Engineer: The site on this bacterial MepB family protein mixes lysines and arginines, many on loops, with aromatic side chains. A binder has to cover the nonpolar surface while compensating the charged groups for any water they lose. Our starting point is a helical minibinder of 73 residues.

Target: MTTENTLYADLKVVKELVYDKCGFRLTNLKLNSESIEYGACSFELDGQKIEHRISKITPTKTGQFVTIWKRDKNGVTEPFDILDDIDFIAITSKSGDNIGQFIFPKSVLADKGVIIQNGKGGKRGIRVYPSWDTVTNKQAGKTQSWQTKYFVIINNDNTTDFDLTRKILNKTNRN

Starting binder: MEFEKMLKDYTLDEQLTILFELFKIFKYMKNNGIGDAEEVEEILDDIEDLLYEVYSQFSNSKEVEDLVVKFLQ

Structure prediction before any mutation:
């Protein structure tokens, strides 16, 4: 479970150890109190719109679960859509001393059926597999393989892959 | 119409009940070697993630999460 203070602490870590060091300016932070247990907030990195979540370890299977839904005008949950005014969905994952972040461009999520494109696909929650998880079934392996292309392990030193982070975030801006 | 889209026509309680019953059926199939083993396992994985998706929509999601976890164990 994530409280508001815990969310701020996790965001501070990611901001200081990744975003600031990559040269991005985090602005316009807005918390979503409804889904605070999954770290729901939005912010901008040099004007790019980020929808943020924190995944949770589930005791029954490998990986972590995270909600990625919004509410329509009637208050009913629905998946995000390629047409929504967001650029990325970022998912912070923690396990023991490990912390990392998936930074998914919306085009990738649409291609994988995670968000709605042309009236098709869309999920209200997904399982993510950080690179530190050992997966044993074929479906989980396929999922981990594509997800970890967008996964940044966050370290206190210079081993964090800042070039990957910049490439993920900068490529979406060129479109 | 996809199964997930059909599920949302039910209340959250009904969706949870439907998923629990489906899980029991496919778990029985797995335990008894009924059906294609890889396909049954994929269905079970999908049902489990749908259970987590559904519980997350309850206003008392922590209590529902505990129920789901106990059921899956």
């Amino acid at each position: 479970m994530t409280t508001e203070n815990t969310l701020y602490a996790d965001l501070k870590v990611v901001k200081e150890l990744v975003y600031d060091k990559c040269g991005f300016r985090l602005t316009n932070l807005k918390l979503n109190s409804e889904s605070i247990e999954y770290g729901a907030c939005s912010f901008e990195l040099d004007g790019q719109k980020i929808e943020h979540r924190i995944s949770k370890i589930t005791p029954t299977k490998t990986g972590q679960f995270v909600t990625i839904w919004k509410r329509d005008k009637n208050g009913v949950t629905e998946p995000f859509d390629i047409l929504d005014d967001i650029d990325f969905i970022a998912i912070t994952s923690k396990s023991g001393d490990n912390i990392g972040q998936f930074i998914f461009p919306k085009s990738v999520l649409a291609d994988k059926g995670v968000i709605i494109q042309n009236g098709k696909g869309g999920k209200r929650g997904i399982r993510v597999y950080p690179s530190w998880d050992t997966v044993t079934n074929k479906q989980a392996g396929k999922t981990q393989s594509w997800q970890t292309k967008y996964f940044v392990i966050i370290n206190n030193d210079n081993t964090t892959d800042f070039d990957l982070t910049r490439k993920i975030l900068n490529k979406t801006n060129r479109n | 119409m996809e199964f997930e889209k059909m599920l949302k026509d039910y209340t959250l309680d009904e969706q949870l009940t439907i998923l629990f019953e489906l899980f029991k059926i496919f778990k029985y199939m797995k335990n008894n070697g009924i059906g294609d083993a890889e396909e049954v396992e994929e269905i079970l994985d999908d049902i489990e993630d749908l259970l987590y998706e559904v519980y997350s929509q309850f206003s008392n999601s922590k209590e529902v999460e505990d129920l789901v976890v106990k059921f899956l164990q």

Analyst: The structures and binding effects here are a model's predictions, not measurements.

Engineer: With the start as the baseline, is complex formation favoured by D45->Y and Y55->M, both in helix 3?

Analyst: It is predicted to be about unaffected. Y45 gives up the salt bridge to target K61 but keeps the backbone hydrogen bond, lies against K61 and N137, and hydrogen bonds to Y129. M55 loses the hydrogen bond to target Y38. Gains and losses may cancel.

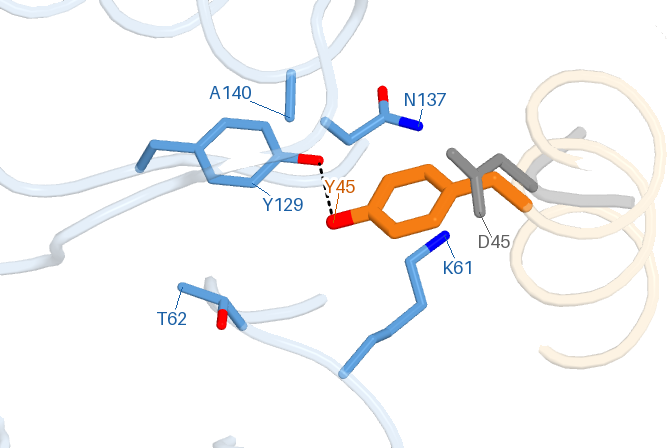
D45->Y beside target K61, Y129 and N137, with the old side chain gray, the new one orange and target residues blue. Here and below, any dashes link polar atoms that lie close in one sampled model; a bond that most other predictions lack is treated as absent in the text.

Engineer: Do E53->Y in helix 3 and S61->M in helix 4 improve complementarity?

Analyst: No, predicted binding worsens greatly. In the baseline, E53 hydrogen bonds to the backbone of target R124, and S61 to target E37. The variant cannot be placed reliably, so crowding by either larger side chain is only a guess.

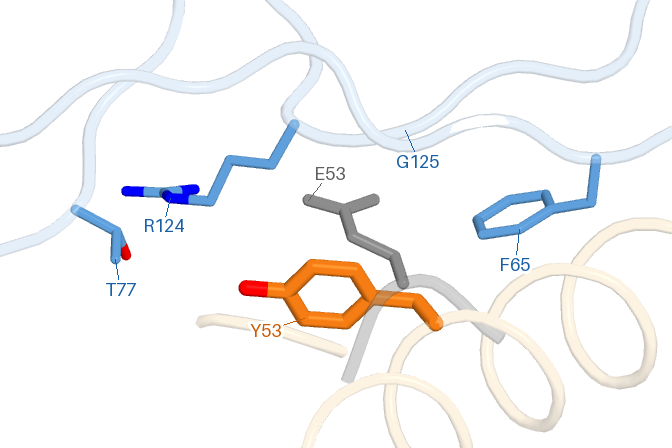
E53->Y near target F65, R124 and G125.

Engineer: Do E42->K and D45->E, in helix 3, make a weaker binder?

Analyst: Yes, it is predicted to be weaker. E42 normally rests against target Q139 while D45 pairs with target K61, but the new arrangement is uncertain. An added lysine may be unwelcome beside such a basic site.

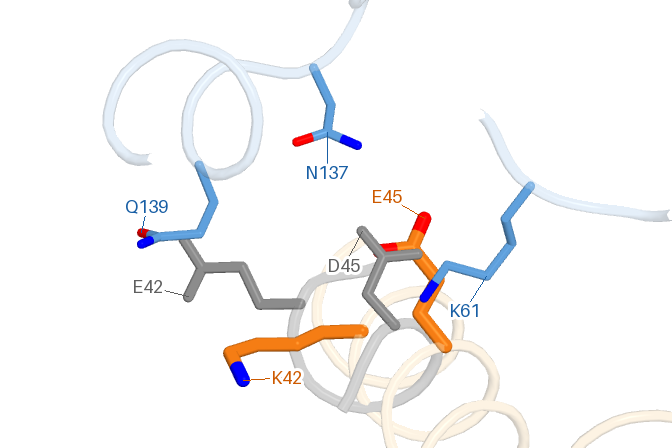
D45->E and E42->K with target K61, N137 and Q139.

Engineer: Is the complex favoured or disfavoured by E38->Q and Y52->T, on that same helix?

Analyst: Neither, by prediction. Q38 drops the salt bridge to target K138. T52 still touches target F65, but loses the packing against T58 and the hydrogen bond to T60. Those contacts seem dispensable, though shifts elsewhere may compensate.

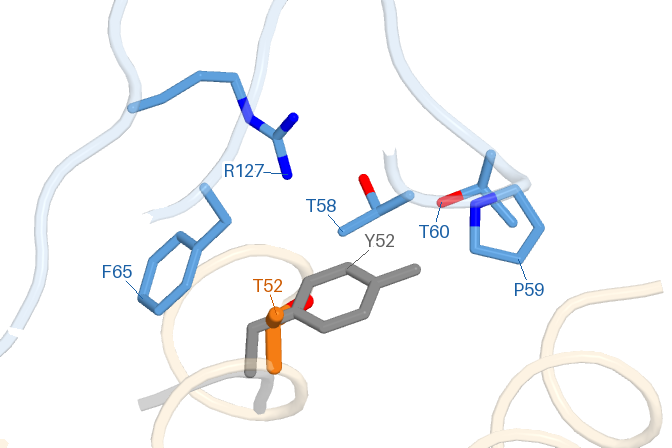
Y52->T with target T58, T60 and F65.

Engineer: Does the fit improve with E53->Q and, at the binder's C-terminus, Q73->L?

Analyst: No, modelled binding is about the same. Q53 keeps the hydrogen bond to the backbone of target R124, adds one to G125 and reaches F65, while L73 settles against target T60. Binder D49 loses its packing against target R127. Added contacts need not bring a net gain.

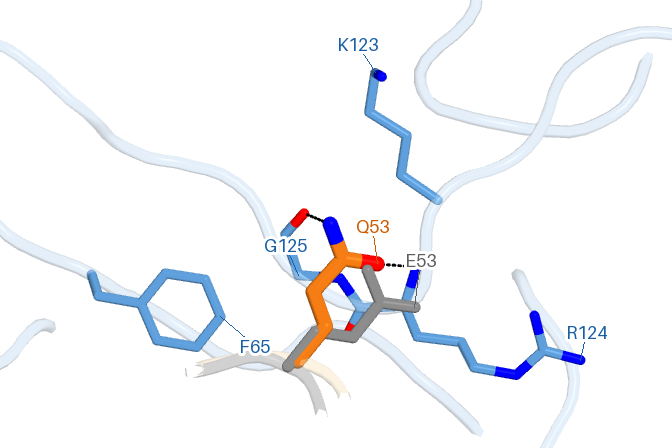
E53->Q beside target F65, R124 and G125.

Engineer: Would D45->S with D49->Y, a helical turn apart, weaken binding?

Analyst: Yes, the predicted loss is large, and no dependable bound structure emerges. Both aspartates form salt bridges with target K61, and D49 also pairs with target R127. Since an earlier design tolerates losing the charge at 45, I suspect D49 matters more.

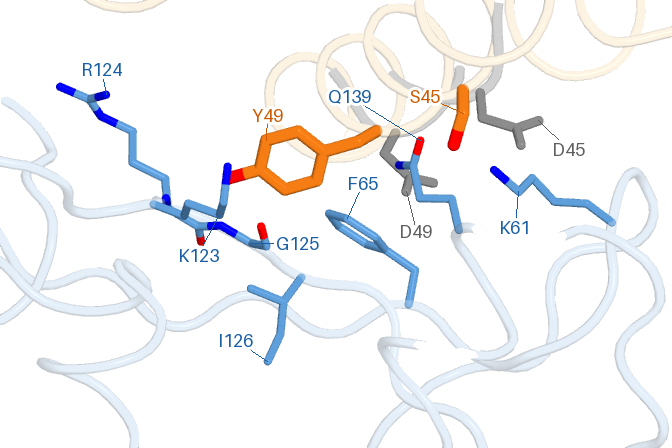
D49->Y and D45->S, laid onto the baseline's pose, near target K61, F65 and R124.

Engineer: Do E42->N and E53->T favour or disfavour the complex?

Analyst: They strongly favour it in the prediction, and both enter the baseline. N42 still lies against target Q139, and T53 against target R124, without the old backbone hydrogen bond. Binder E4 now takes that bond and moves its salt bridge from target K123 to R124. Removing the glutamate at 53 may free the arginine for E4, but neither mutation is tested alone.

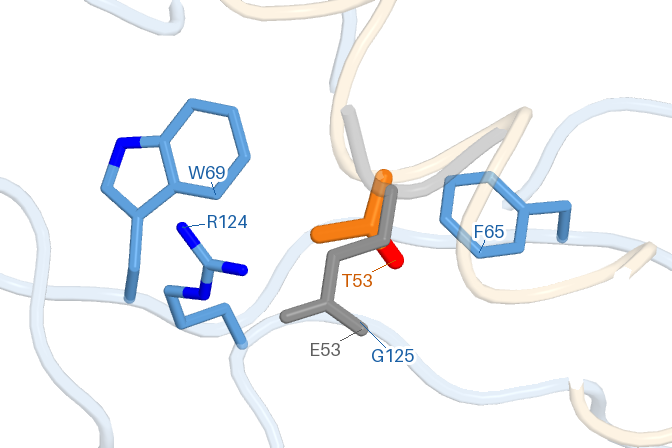
E53->T with target F65, W69 and R124.

Engineer: Does E38->R improve complementarity on this new baseline?

Analyst: No, computed binding worsens. E38 only grazes target K138, whereas arginine lies against it, bringing positive charges together. Repulsion is the likely cost, which fits the earlier tolerance of neutral glutamine.

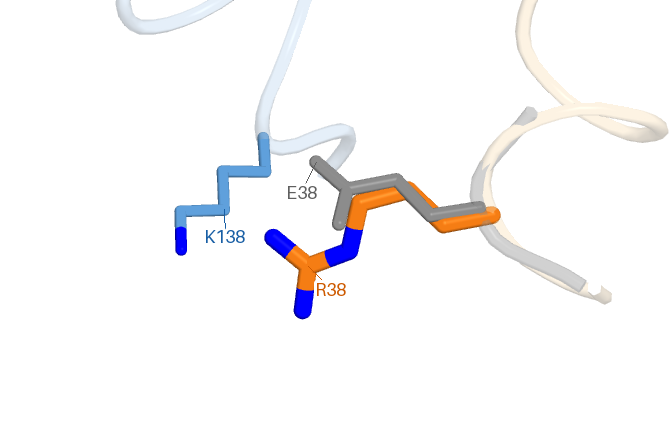
E38->R beside target K138.

Engineer: Is the binder weaker with Q15->D in helix 2 and V69->E in helix 4?

Analyst: Yes, much weaker as modelled. V69 covers target P59 and T60, while E69 touches only P59, putting a charge against a nonpolar ring. D15 loses a faint contact with target R124, and binder E4 loses its hydrogen bond and salt bridge there. Either region could be responsible.

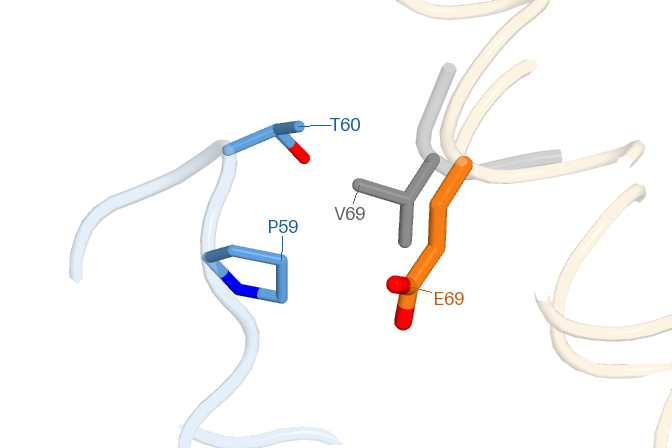
V69->E with target P59 and T60.

Engineer: How does complex formation respond to Q15->E and T53->M?

Analyst: It is expected to change little. E15 forms a salt bridge with target R124, and M53 extends across target F65 and W69, but binder S56 loses its contact with W69. This may be an even trade, and T53 stays.

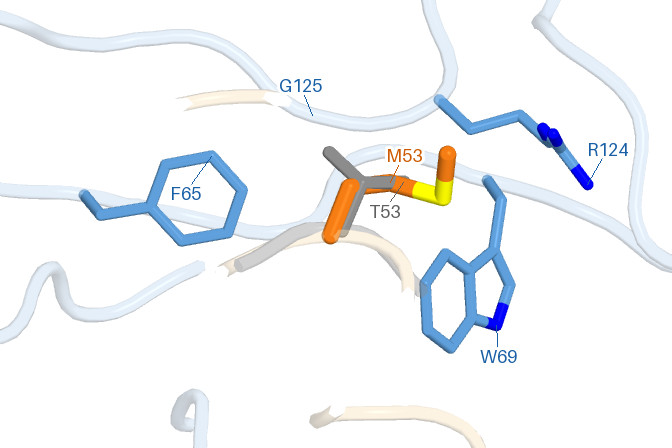
T53->M beside target F65, W69 and R124.

Engineer: Do E2->D, in the binder's N-terminal loop, and V69->M improve the interface?

Analyst: Yes, predicted binding improves, and both join the baseline. The contacts don't explain why: D2 has no stable partner, and M69 meets target P59 and T60 more lightly than valine does.

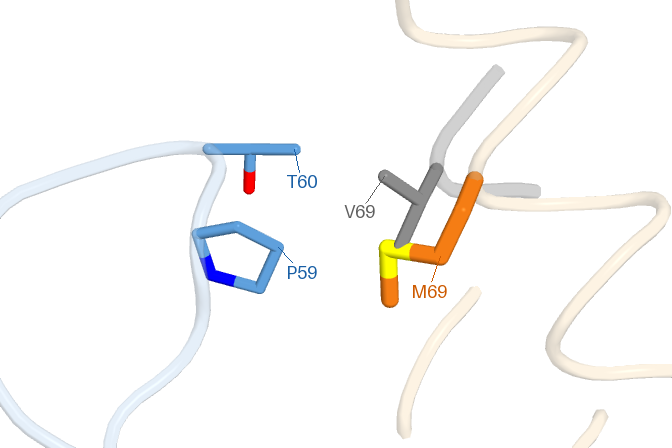
V69->M beside target P59 and T60.

Engineer: Do D46->Q and S56->F, in helix 3, weaken the binder?

Analyst: Yes, greatly, according to the prediction. Q46 loses the hydrogen bond to target Q139. S56 sits against target W69, whereas F56 meets target Y38, K56, F65 and T67, and binder D49 loses its packing against target R127. The ring may disturb how the helix sits, or the lost hydrogen bond may matter.

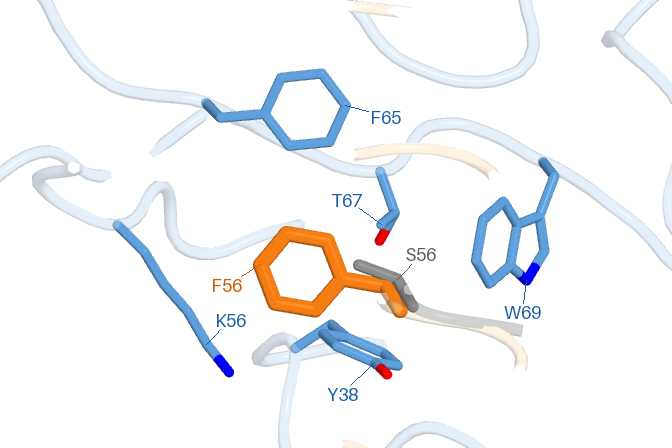
S56->F among target Y38, K56, F65, T67 and W69.

Engineer: Is association favoured by E4->Y in helix 1 together with E38->Q?

Analyst: It is predicted to be strongly disfavoured. Y4 still touches target R124, but without the salt bridge or backbone hydrogen bond, and leaves K123. Position 38 merely exchanges one faint contact for another, and an earlier design tolerates Q38, so losing E4 is the likelier cause.

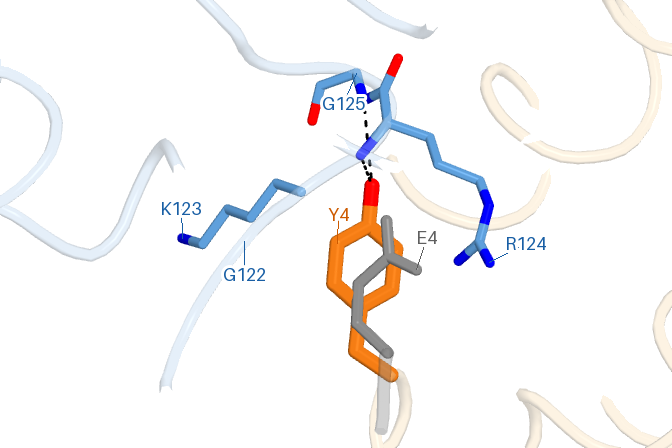
E4->Y with target K123 and R124.

Engineer: Do E4->D and N42->D give a better match?

Analyst: No, modelled binding worsens. D4 keeps both polar links to target R124 but no longer lies against K123 and R124. D42 still contacts target Q139, now carrying a charge. Shorter reach at 4 or an acid at 42 could be the cost.

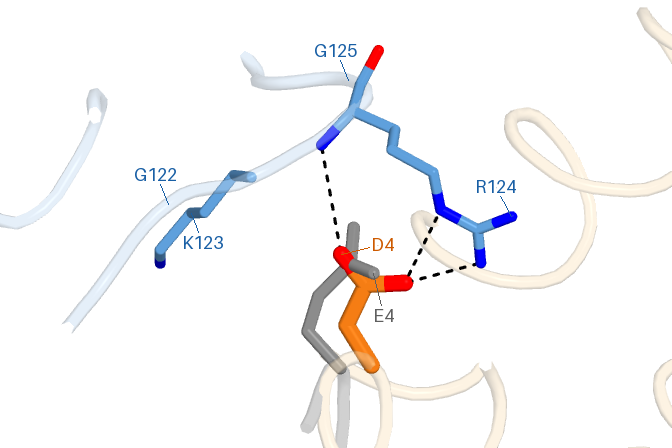
E4->D beside target K123 and R124.

Engineer: Does L50->F, in helix 3, make a weaker binder?

Analyst: Stronger, in fact, by prediction, and it enters the baseline. L50 has no lasting target contact, and F50 only brushes target R124. However, binder Q57 gains hydrogen bonds to target R71 and R124, while Q15 loses its bond to R124 and Y52 its bond to target T60. The ring may act indirectly, by repositioning its neighbours.

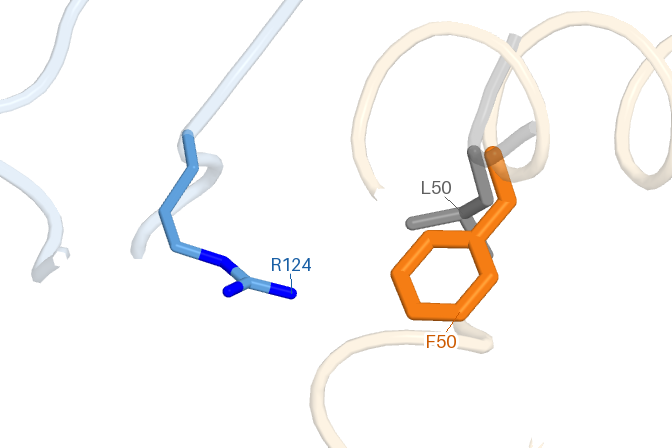
L50->F near target R124.

Engineer: Is the complex favoured or disfavoured by T53->N and S56->A?

Analyst: Heavily disfavoured, as computed. T53 and S56 lie against target R124 and W69 respectively, and the variant has no trustworthy placement. Threonine's branched shape or serine's hydroxyl may matter, though the earlier methionine design suggests that branching isn't essential.

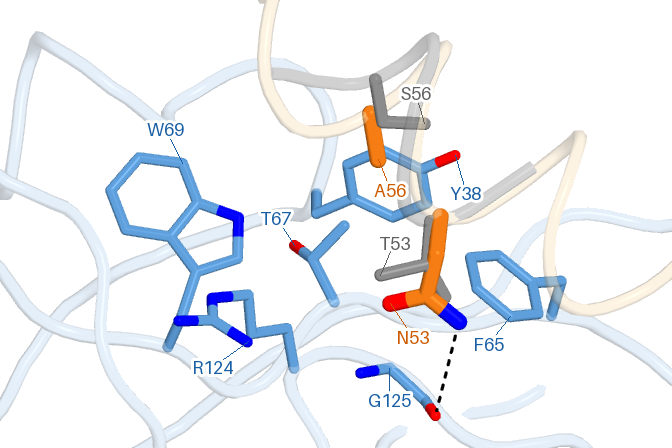
T53->N and S56->A with target Y38, F65, W69 and R124.

Engineer: Does complementarity improve with D45->G and M69->L?

Analyst: No, expected binding stays about level. G45 keeps the backbone hydrogen bond to target K61 while losing the salt bridge and the bond to N137, again suggesting that this side chain is dispensable. L69 retains a nonpolar contact with target P59.

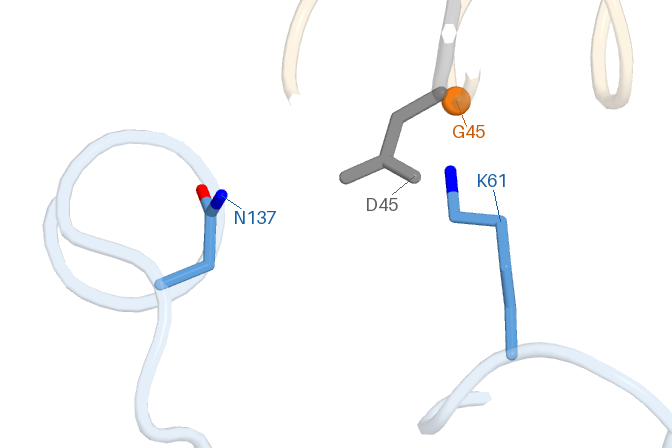
D45->G beside target K61 and N137.

Engineer: Would E48->V in helix 3 and D66->K in helix 4 weaken binding?

Analyst: No, it is predicted to be roughly equivalent. V48 stays against target K61 but loses the hydrogen bond to target T60, which binder Y52 picks up, perhaps in compensation. Position 66 has no persistent target contact either way.

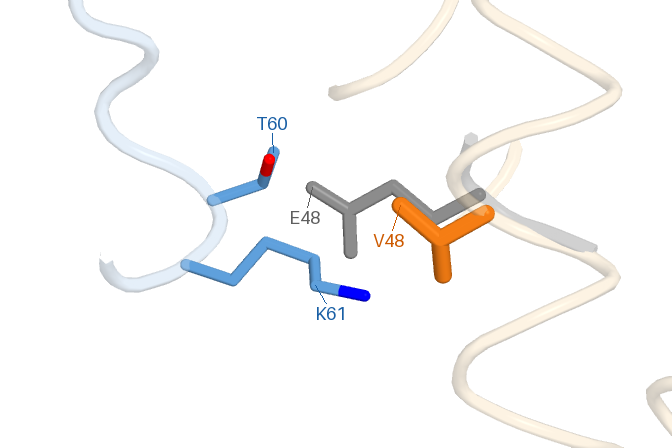
E48->V with target T60 and K61.

Engineer: Which design comes out best overall?

Analyst: The one carrying E2->D, E42->N, L50->F, E53->T and V69->M. Its interface is modelled with confidence, and its predicted binding is far better than the start's.

Final binder: MDFEKMLKDYTLDEQLTILFELFKIFKYMKNNGIGDAEEVENILDDIEDFLYTVYSQFSNSKEVEDLVMKFLQ

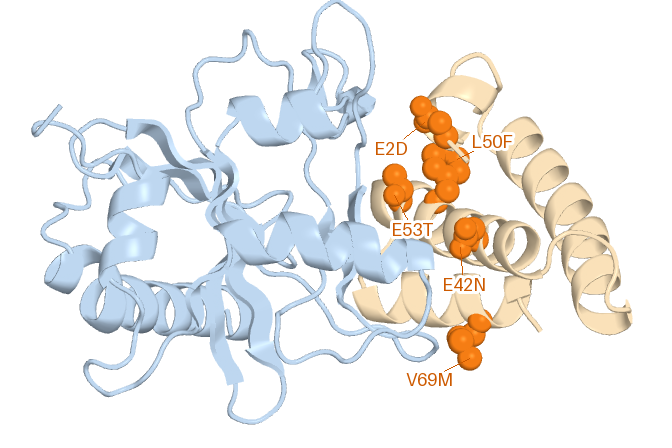
The final complex, with the target pale blue, the binder pale orange and side chains that differ from the start as orange spheres.

Engineer: So what does this target want from a binder?

Analyst: The predictions favour acids in particular places: glutamate at binder position 4 to reach target R124, and aspartate at 49 between target K61 and R127. They favour neutral N42 against target Q139 together with T53 against R124, phenylalanine at 50, and a nonpolar residue at 69 over target P59. They also favour keeping small S56 by target W69, D46 by target Q139 and S61 by target E37. Binder positions 45, 48 and 52 appear more forgiving.

The predictions argue against positive charge at binder position 38, either charge at 42, an acid at 69, and aromatic rings at 4, 49, 53 or 56. Most of that is inferred from paired mutations, since only E38->R and L50->F are seen alone.